Student: The target is a TIGR04076 family protein from Candidatus Thorarchaeota.

Target sequence: MKGRVKITVIKTFSPEEVFGHEILRDGKPIQACSYEVGEEFIMDHHLNRPKEFCGQAWHDLYNTLMIYYYGGDYDYPEPGVTYQPCSDGIRPVIFKIEKMRE

Starting antibody Fv: VH: EVQLQQSGPELVKPGASVKISCKTSGYEVEDYITYWVKQSLGKSLEWIGGNLENLGYKTYKQFFKGKATLTVDKSSSTAYMELRSLTSEDSAVYYCARNIINSRRTLEFWGQGTSVTVSS VL: DIVMTQSQKFMSTSVGDRVSVTCKSSQNVNIYLAWYQQKPGQSPKALIYSADTRASGVPDHFTGSGSGTDFTLTISNVQSADLAEYFCQQGKNGSITFGGGTKLEIK

Predicted complex (target, then binder):
Amino acid sequence: MKGRVKITVIKTFSPEEVFGHEILRDGKPIQACSYEVGEEFIMDHHLNRPKEFCGQAWHDLYNTLMIYYYGGDYDYPEPGVTYQPCSDGIRPVIFKIEKMRE
Amino acid sequence: EVQLQQSGPELVKPGASVKISCKTSGYEVEDYITYWVKQSLGKSLEWIGGNLENLGYKTYKQFFKGKATLTVDKSSSTAYMELRSLTSEDSAVYYCARNIINSRRTLEFWGQGTSVTVSS
Amino acid sequence: DIVMTQSQKFMSTSVGDRVSVTCKSSQNVNIYLAWYQQKPGQSPKALIYSADTRASGVPDHFTGSGSGTDFTLTISNVQSADLAEYFCQQGKNGSITFGGGTKLEIK
């Protein structure tokens, strides 16, 4: 029933990609999040956030991570796999969340 | 076990191109970013770029745009880097590498390196 | 680009000593900092990632510390096998950058 859960970064968006123009903070353009596409993170049996994984994104994904860890499944878009964004509406990141086969 | 095995040394003339192979085992090459790194004699390491085939994602350091082309052939489990218009400044050891899980851009697994020597 | 500076190019030590290799970044890189060991004629080997986390199979006499802009690799109880060059590397921004390296010599 319990099993580790893998998170993969599949897409990042700059504000220019979202809005068609720059968004400034303190006179400087906001940049896309620093994740690289293909980066992988694992929630192991200690249920800890990996140090380099964003705390806000961890919070955003947490319900799905716990559901998947304890044997739940959305069954959408397919068994054992789902996709969720972070809550950043200016420079969003899309994550793949999947149960690890044991 | 994860392994990256690179093609052998290259001795080439200025203006030529070279294509370095990086054959992988122990993982699906298309599912991970393959990074490429340059090390000139007596110098530090310099990142060239990375390629994640399954998502069509490629990234290059600005200097290497137009110099390097990164590809992957998943049927042979091999990543490639082609360097074009070679000059003496391109003489170096070139590495392929794969990232570590749970860390951003840390290179856990490295090929053995491919020496490229550009001479007239 | 974020510049990574290792101010000491060479350090000399004896077996059993404690040595600290330092690295400074031109911008805040948070904890996105790795350390590599490169022995003569070999490819680099990851020692530390996330500033203080040992990579798999790395002996516990290697310790990473620091955050933000100032980072240290500490090698306690130095062994002859630790003869190598050590590089720091930032992973915060899309472009990876490396320090210039510190060569450790064993007397």

Tutor: Every structure and binding effect here is computed, and none is measured.

Student: Numbering sequentially along the heavy chain (HC) and light chain (LC), what do HC p.Ile33Lys and p.Tyr57Arg do together?

Tutor: They are predicted to be neutral, so the start remains the reference. HC Lys33 trades packing against target Glu36 and Gly38 for a salt bridge to Glu36. HC Arg57 keeps the tyrosine's contact with target Val37, but both it and HC Tyr35 let go of Glu36. Gains and losses may cancel.

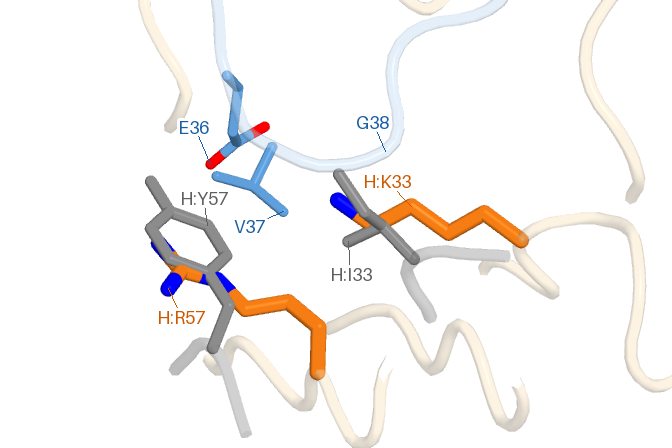
HC p.Ile33Lys and p.Tyr57Arg by target Glu36, Val37 and Gly38, with old side chains gray, new ones orange and the target blue. Each close-up shows one of several predicted models, with close polar atoms joined by dashes; the text counts only contacts that most of the models share.

Student: And HC p.Ile33Leu alone?

Tutor: It is predicted to bind more tightly and becomes the reference. Leucine still touches target Glu36, though not Gly38. HC Tyr35 loses Glu36, while HC Tyr57 gains a hydrogen bond to it and HC Arg105 gains one to the target's Tyr35 backbone. The different branching may let these neighbours settle better.

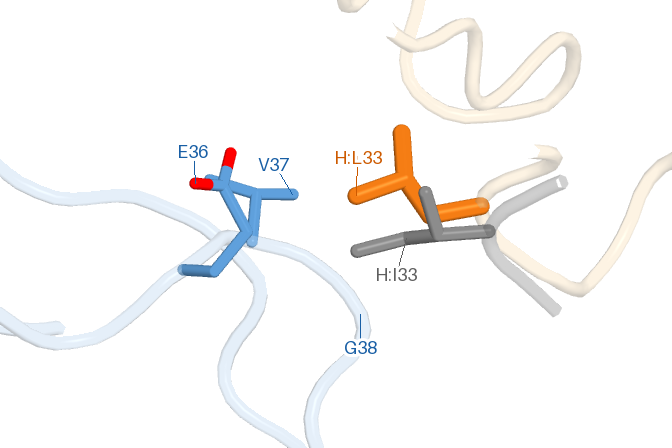
HC p.Ile33Leu beside target Glu36, Val37 and Gly38.

Student: What about LC p.Ser50Glu?

Tutor: Predicted affinity decreases sharply, and no reliable bound arrangement emerges. The serine hydrogen-bonds to target Glu52 through both side chain and backbone. A larger, negative residue probably crowds and repels that glutamate.

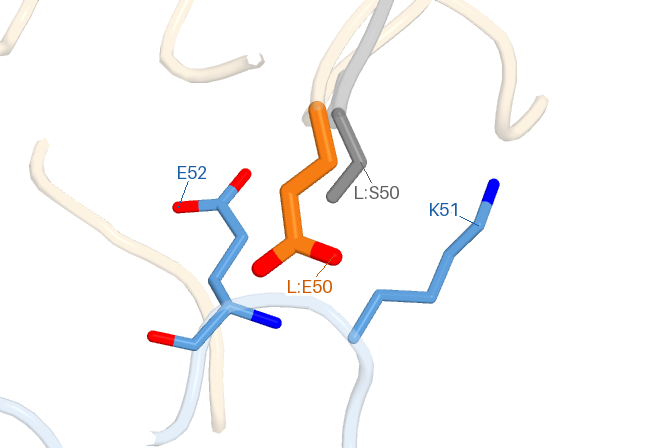
LC p.Ser50Glu, overlaid on the reference pose, with target Lys51 and Glu52.

Student: How does HC p.Arg104Ile fare?

Tutor: It scores level with the reference and is not kept. Arginine hydrogen-bonds to target Ser34 and the Glu52 backbone, and lies against Tyr35, Glu39 and Glu52. Isoleucine rests on target Tyr35 and Phe41, retaining its own backbone bond to Glu52. Nonpolar contact apparently can stand in for the charged side chain.

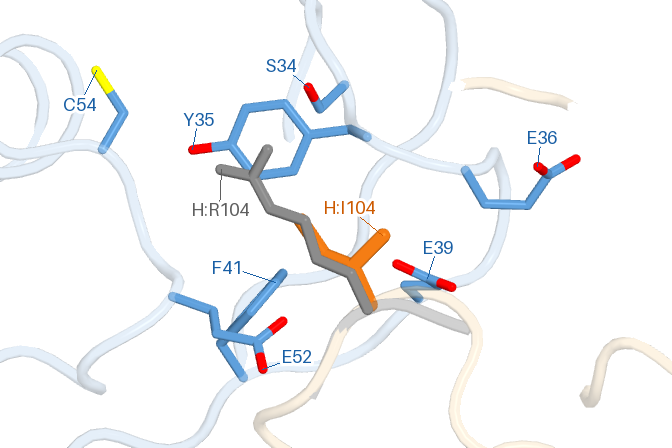
HC p.Arg104Ile among target Ser34, Tyr35, Glu39, Phe41 and Glu52.

Student: What happens with HC p.Asn102Met?

Tutor: It is predicted to be strongly deleterious, leaving the complex uncertain. Asparagine pairs backbones with target Glu40, touches Pro50 and hydrogen-bonds to the Ile42 backbone. Methionine's side chain cannot replace that last bond, which may help anchor the loop on the target's strand.

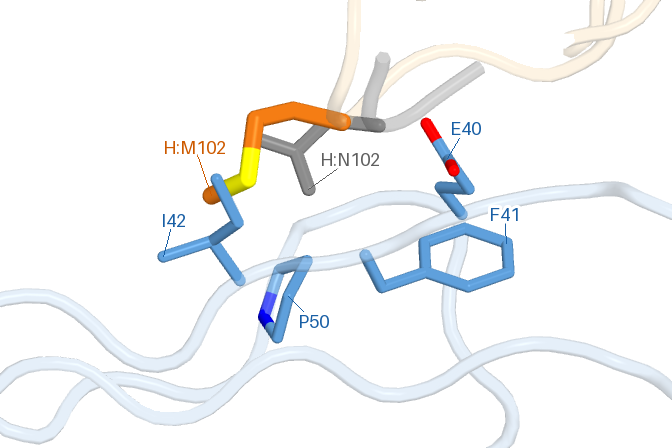
HC p.Asn102Met near target Glu40, Phe41, Ile42 and Pro50.

Student: And HC p.Tyr57Glu?

Tutor: Predicted affinity is much lower, with no dependable docking. The tyrosine covers target Glu36 and Val37 and hydrogen-bonds to Glu36. Glutamate removes the ring and would likely set one negative charge against another.

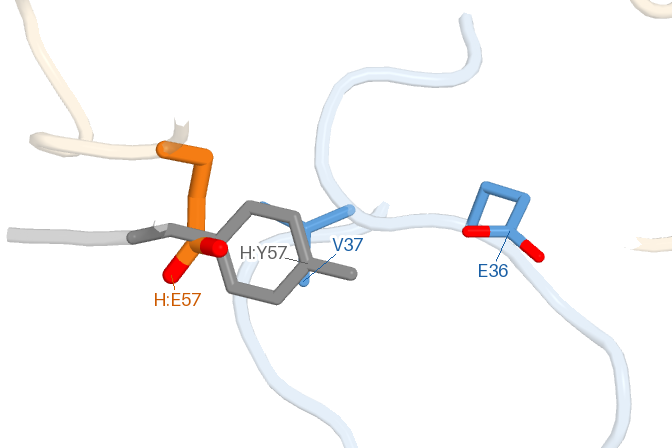
HC p.Tyr57Glu next to target Glu36 and Val37.

Student: Suppose HC p.Tyr57Asn comes with LC p.Asp52Tyr?

Tutor: That variant is predicted to bind more weakly. HC Asn57 touches target Val37 and bonds to its backbone, but gives up Glu36. LC Tyr52 forfeits the salt bridge to target Lys51 and finds no lasting partner. Either loss could be responsible.

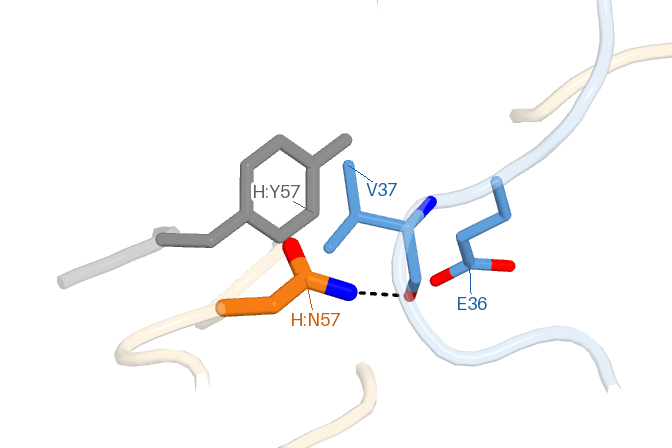
HC p.Tyr57Asn with target Glu36 and Val37.

Student: What does HC p.Tyr32His do?

Tutor: Predicted affinity increases, and this becomes the reference, with HC Leu33 retained. Tyrosine packs against target Glu40 and hydrogen-bonds to it, whereas histidine only grazes it in this model. The contacts do not explain the gain.

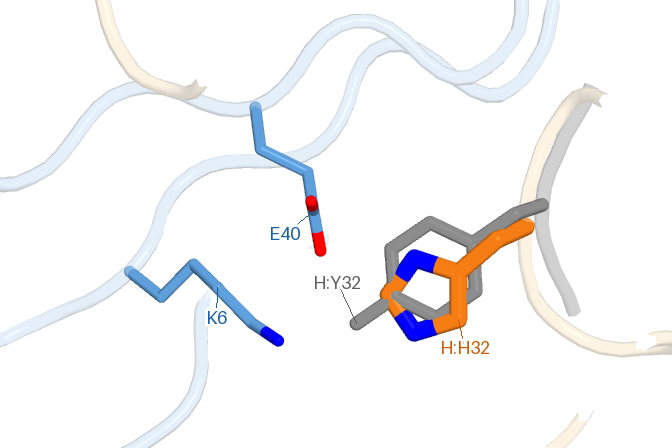
HC p.Tyr32His near target Lys6 and Glu40.

Student: How about HC p.Asn102Leu with p.Ser103Tyr?

Tutor: The pair scores below the reference. HC Leu102 keeps the backbone pairing with target Glu40 and nestles against Phe41, Ile42 and Pro50, but loses the bond to Ile42. HC Tyr103 merely leans on target Glu52, where serine made a hydrogen bond, and LC Ser50 loses its backbone bond there. Extra packing seems a poor trade for these bonds, though the swaps cannot be judged separately.

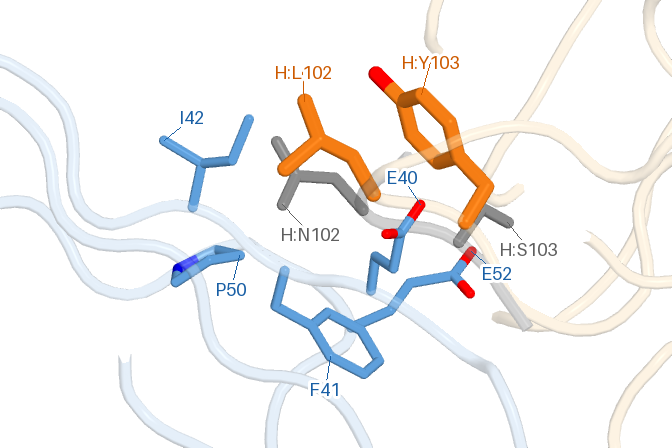
HC p.Asn102Leu and p.Ser103Tyr with target Glu40, Phe41, Ile42, Pro50 and Glu52.

Student: What if HC p.Asn99Leu accompanies p.Arg104Ile?

Tutor: Together they are predicted to be beneficial, and both enter the reference. HC residue 99 only brushes the target, before and after. HC Ile104 sheds arginine's side-chain hydrogen bonds but fits against target Ser34, Tyr35, Glu39 and Glu52, and HC Tyr35 regains its bond to Glu36. Since HC Ile104 alone was neutral on an earlier reference, HC Leu99 may help, perhaps by shaping the loop, but it is never tried by itself.

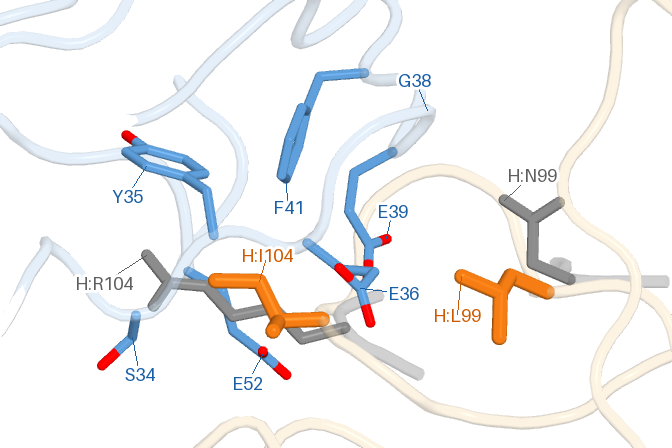
HC p.Asn99Leu and p.Arg104Ile around target Ser34, Tyr35, Glu36, Glu39 and Glu52.

Student: And HC p.Arg105Lys with LC p.Thr53Asp?

Tutor: Predicted affinity is lower. HC Lys105 still bonds to the target's Ser34 backbone, but loses the Tyr35 backbone bond and the Glu36 salt bridge. LC Asp53 turns a hydrogen bond with target Lys51 into a salt bridge. Arginine's broad charged group may be hard to replace, although either swap could contribute.

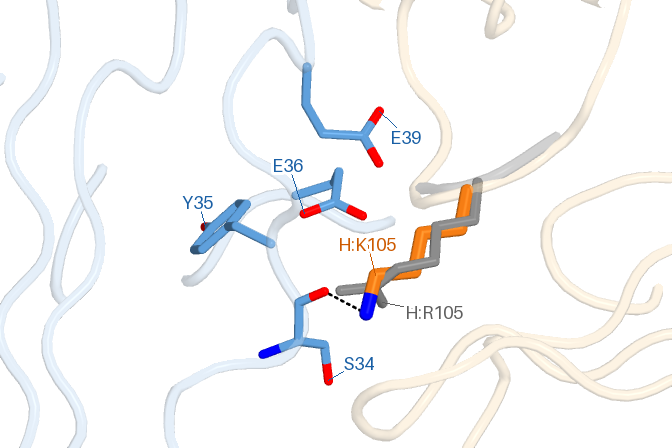
HC p.Arg105Lys beside target Ser34, Tyr35, Glu36 and Glu39.

Student: What comes of HC p.Leu52Gly plus p.Ile104Val?

Tutor: This variant is predicted to bind far more weakly, and its placement is unreliable. Glycine removes the side chain resting on target Val37, while valine shortens the one against target Tyr35 and Glu39. Both could leave gaps, and glycine may also loosen its loop.

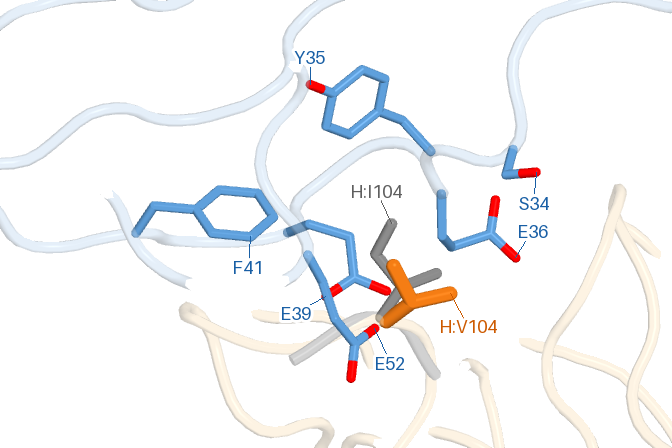
HC p.Ile104Val, overlaid on the reference pose, with target Ser34, Tyr35, Glu39 and Glu52.

Student: What about HC p.Asn54Ser?

Tutor: Predicted affinity is essentially unchanged, so the reference stands. Neither residue holds a steady contact with the target, which probably explains the tolerance.

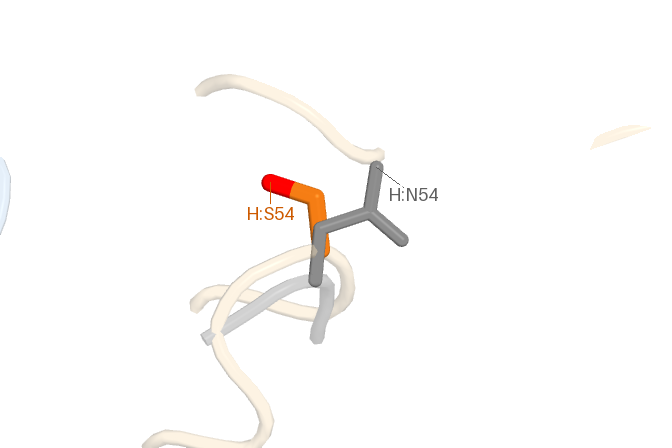
HC p.Asn54Ser, with no target residue near enough to draw.

Student: And HC p.Ile100Pro?

Tutor: It scores far below the reference. Isoleucine only skims target Glu39 and Glu40, and proline makes no stable contact. Yet HC Arg98 loses its salt bridge to target Glu40, and HC Ser103 and LC Ile31 lose target Glu52. Proline's constrained backbone plausibly distorts the loop that positions these contacts.

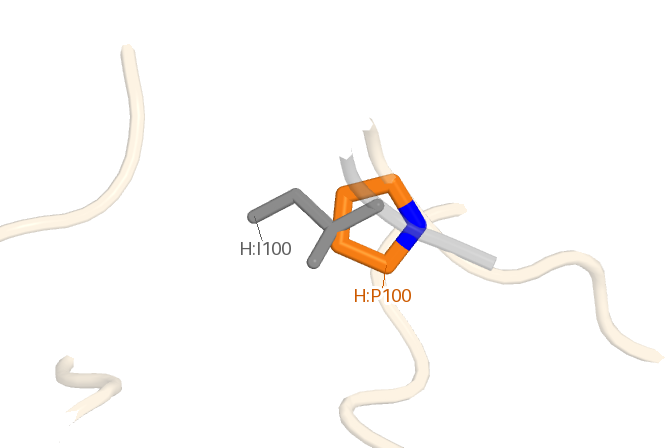
HC p.Ile100Pro, shown without target residues because none is close enough.

Student: How does HC p.Glu53Pro compare?

Tutor: It is predicted to be neutral and is not adopted. Neither residue engages the target steadily, and the only change is a new contact between LC Tyr32 and target Ser34. This loop position seems to accommodate proline.

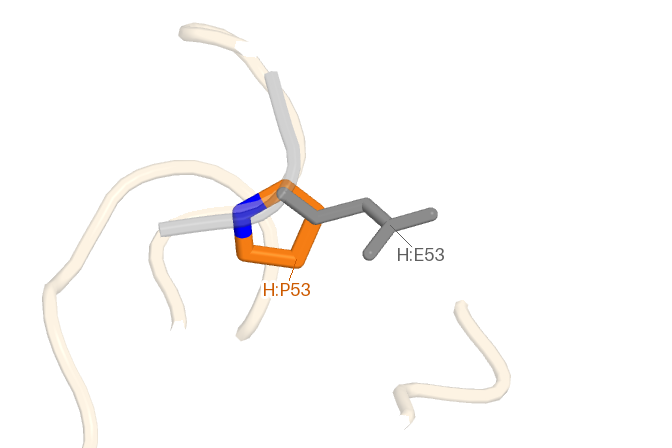
HC p.Glu53Pro, with no target residue within drawing range.

Student: Which design is best overall?

Tutor: The one carrying HC p.Tyr32His, p.Ile33Leu, p.Asn99Leu and p.Arg104Ile. Its predicted affinity is far higher than the start's, and its interface is modelled confidently, now with HC His32 hydrogen-bonded to target Glu40.

Final sequence: VH: EVQLQQSGPELVKPGASVKISCKTSGYEVEDHLTYWVKQSLGKSLEWIGGNLENLGYKTYKQFFKGKATLTVDKSSSTAYMELRSLTSEDSAVYYCARLIINSIRTLEFWGQGTSVTVSS VL: DIVMTQSQKFMSTSVGDRVSVTCKSSQNVNIYLAWYQQKPGQSPKALIYSADTRASGVPDHFTGSGSGTDFTLTISNVQSADLAEYFCQQGKNGSITFGGGTKLEIK

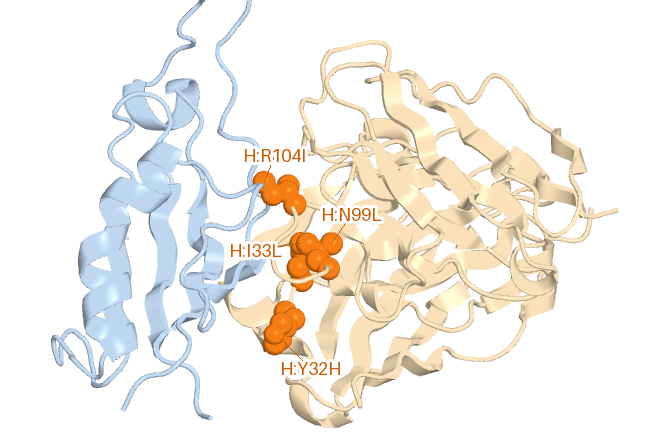
The final complex, with the target pale blue, the binder pale orange and changed side chains as orange spheres.

Student: So what does this target want from a binder?

Tutor: The predictions favor hydrogen-bond donors and positive charge around its glutamates, with well-fitted nonpolar contact alongside. Target Glu36 is met by HC Arg105, Tyr35, Tyr57 and Leu33, and target Val37 by HC Leu52 and Tyr57. Along the target's Glu40 to Ile42 strand, they favor HC Asn102 for its bonds to the backbone, with HC His32 and Arg98 facing Glu40. Target Glu52 suits small hydroxyl side chains at HC 103 and LC 50, and target Lys51 pairs with LC Asp52. HC 104 accepts arginine or isoleucine, with isoleucine favored alongside HC Leu99, while HC 53 and 54 look permissive.

They argue against glutamate at LC 50 or HC 57, proline at HC 100, greasy replacements for HC Asn102, and shrinking HC 52 and 104 together.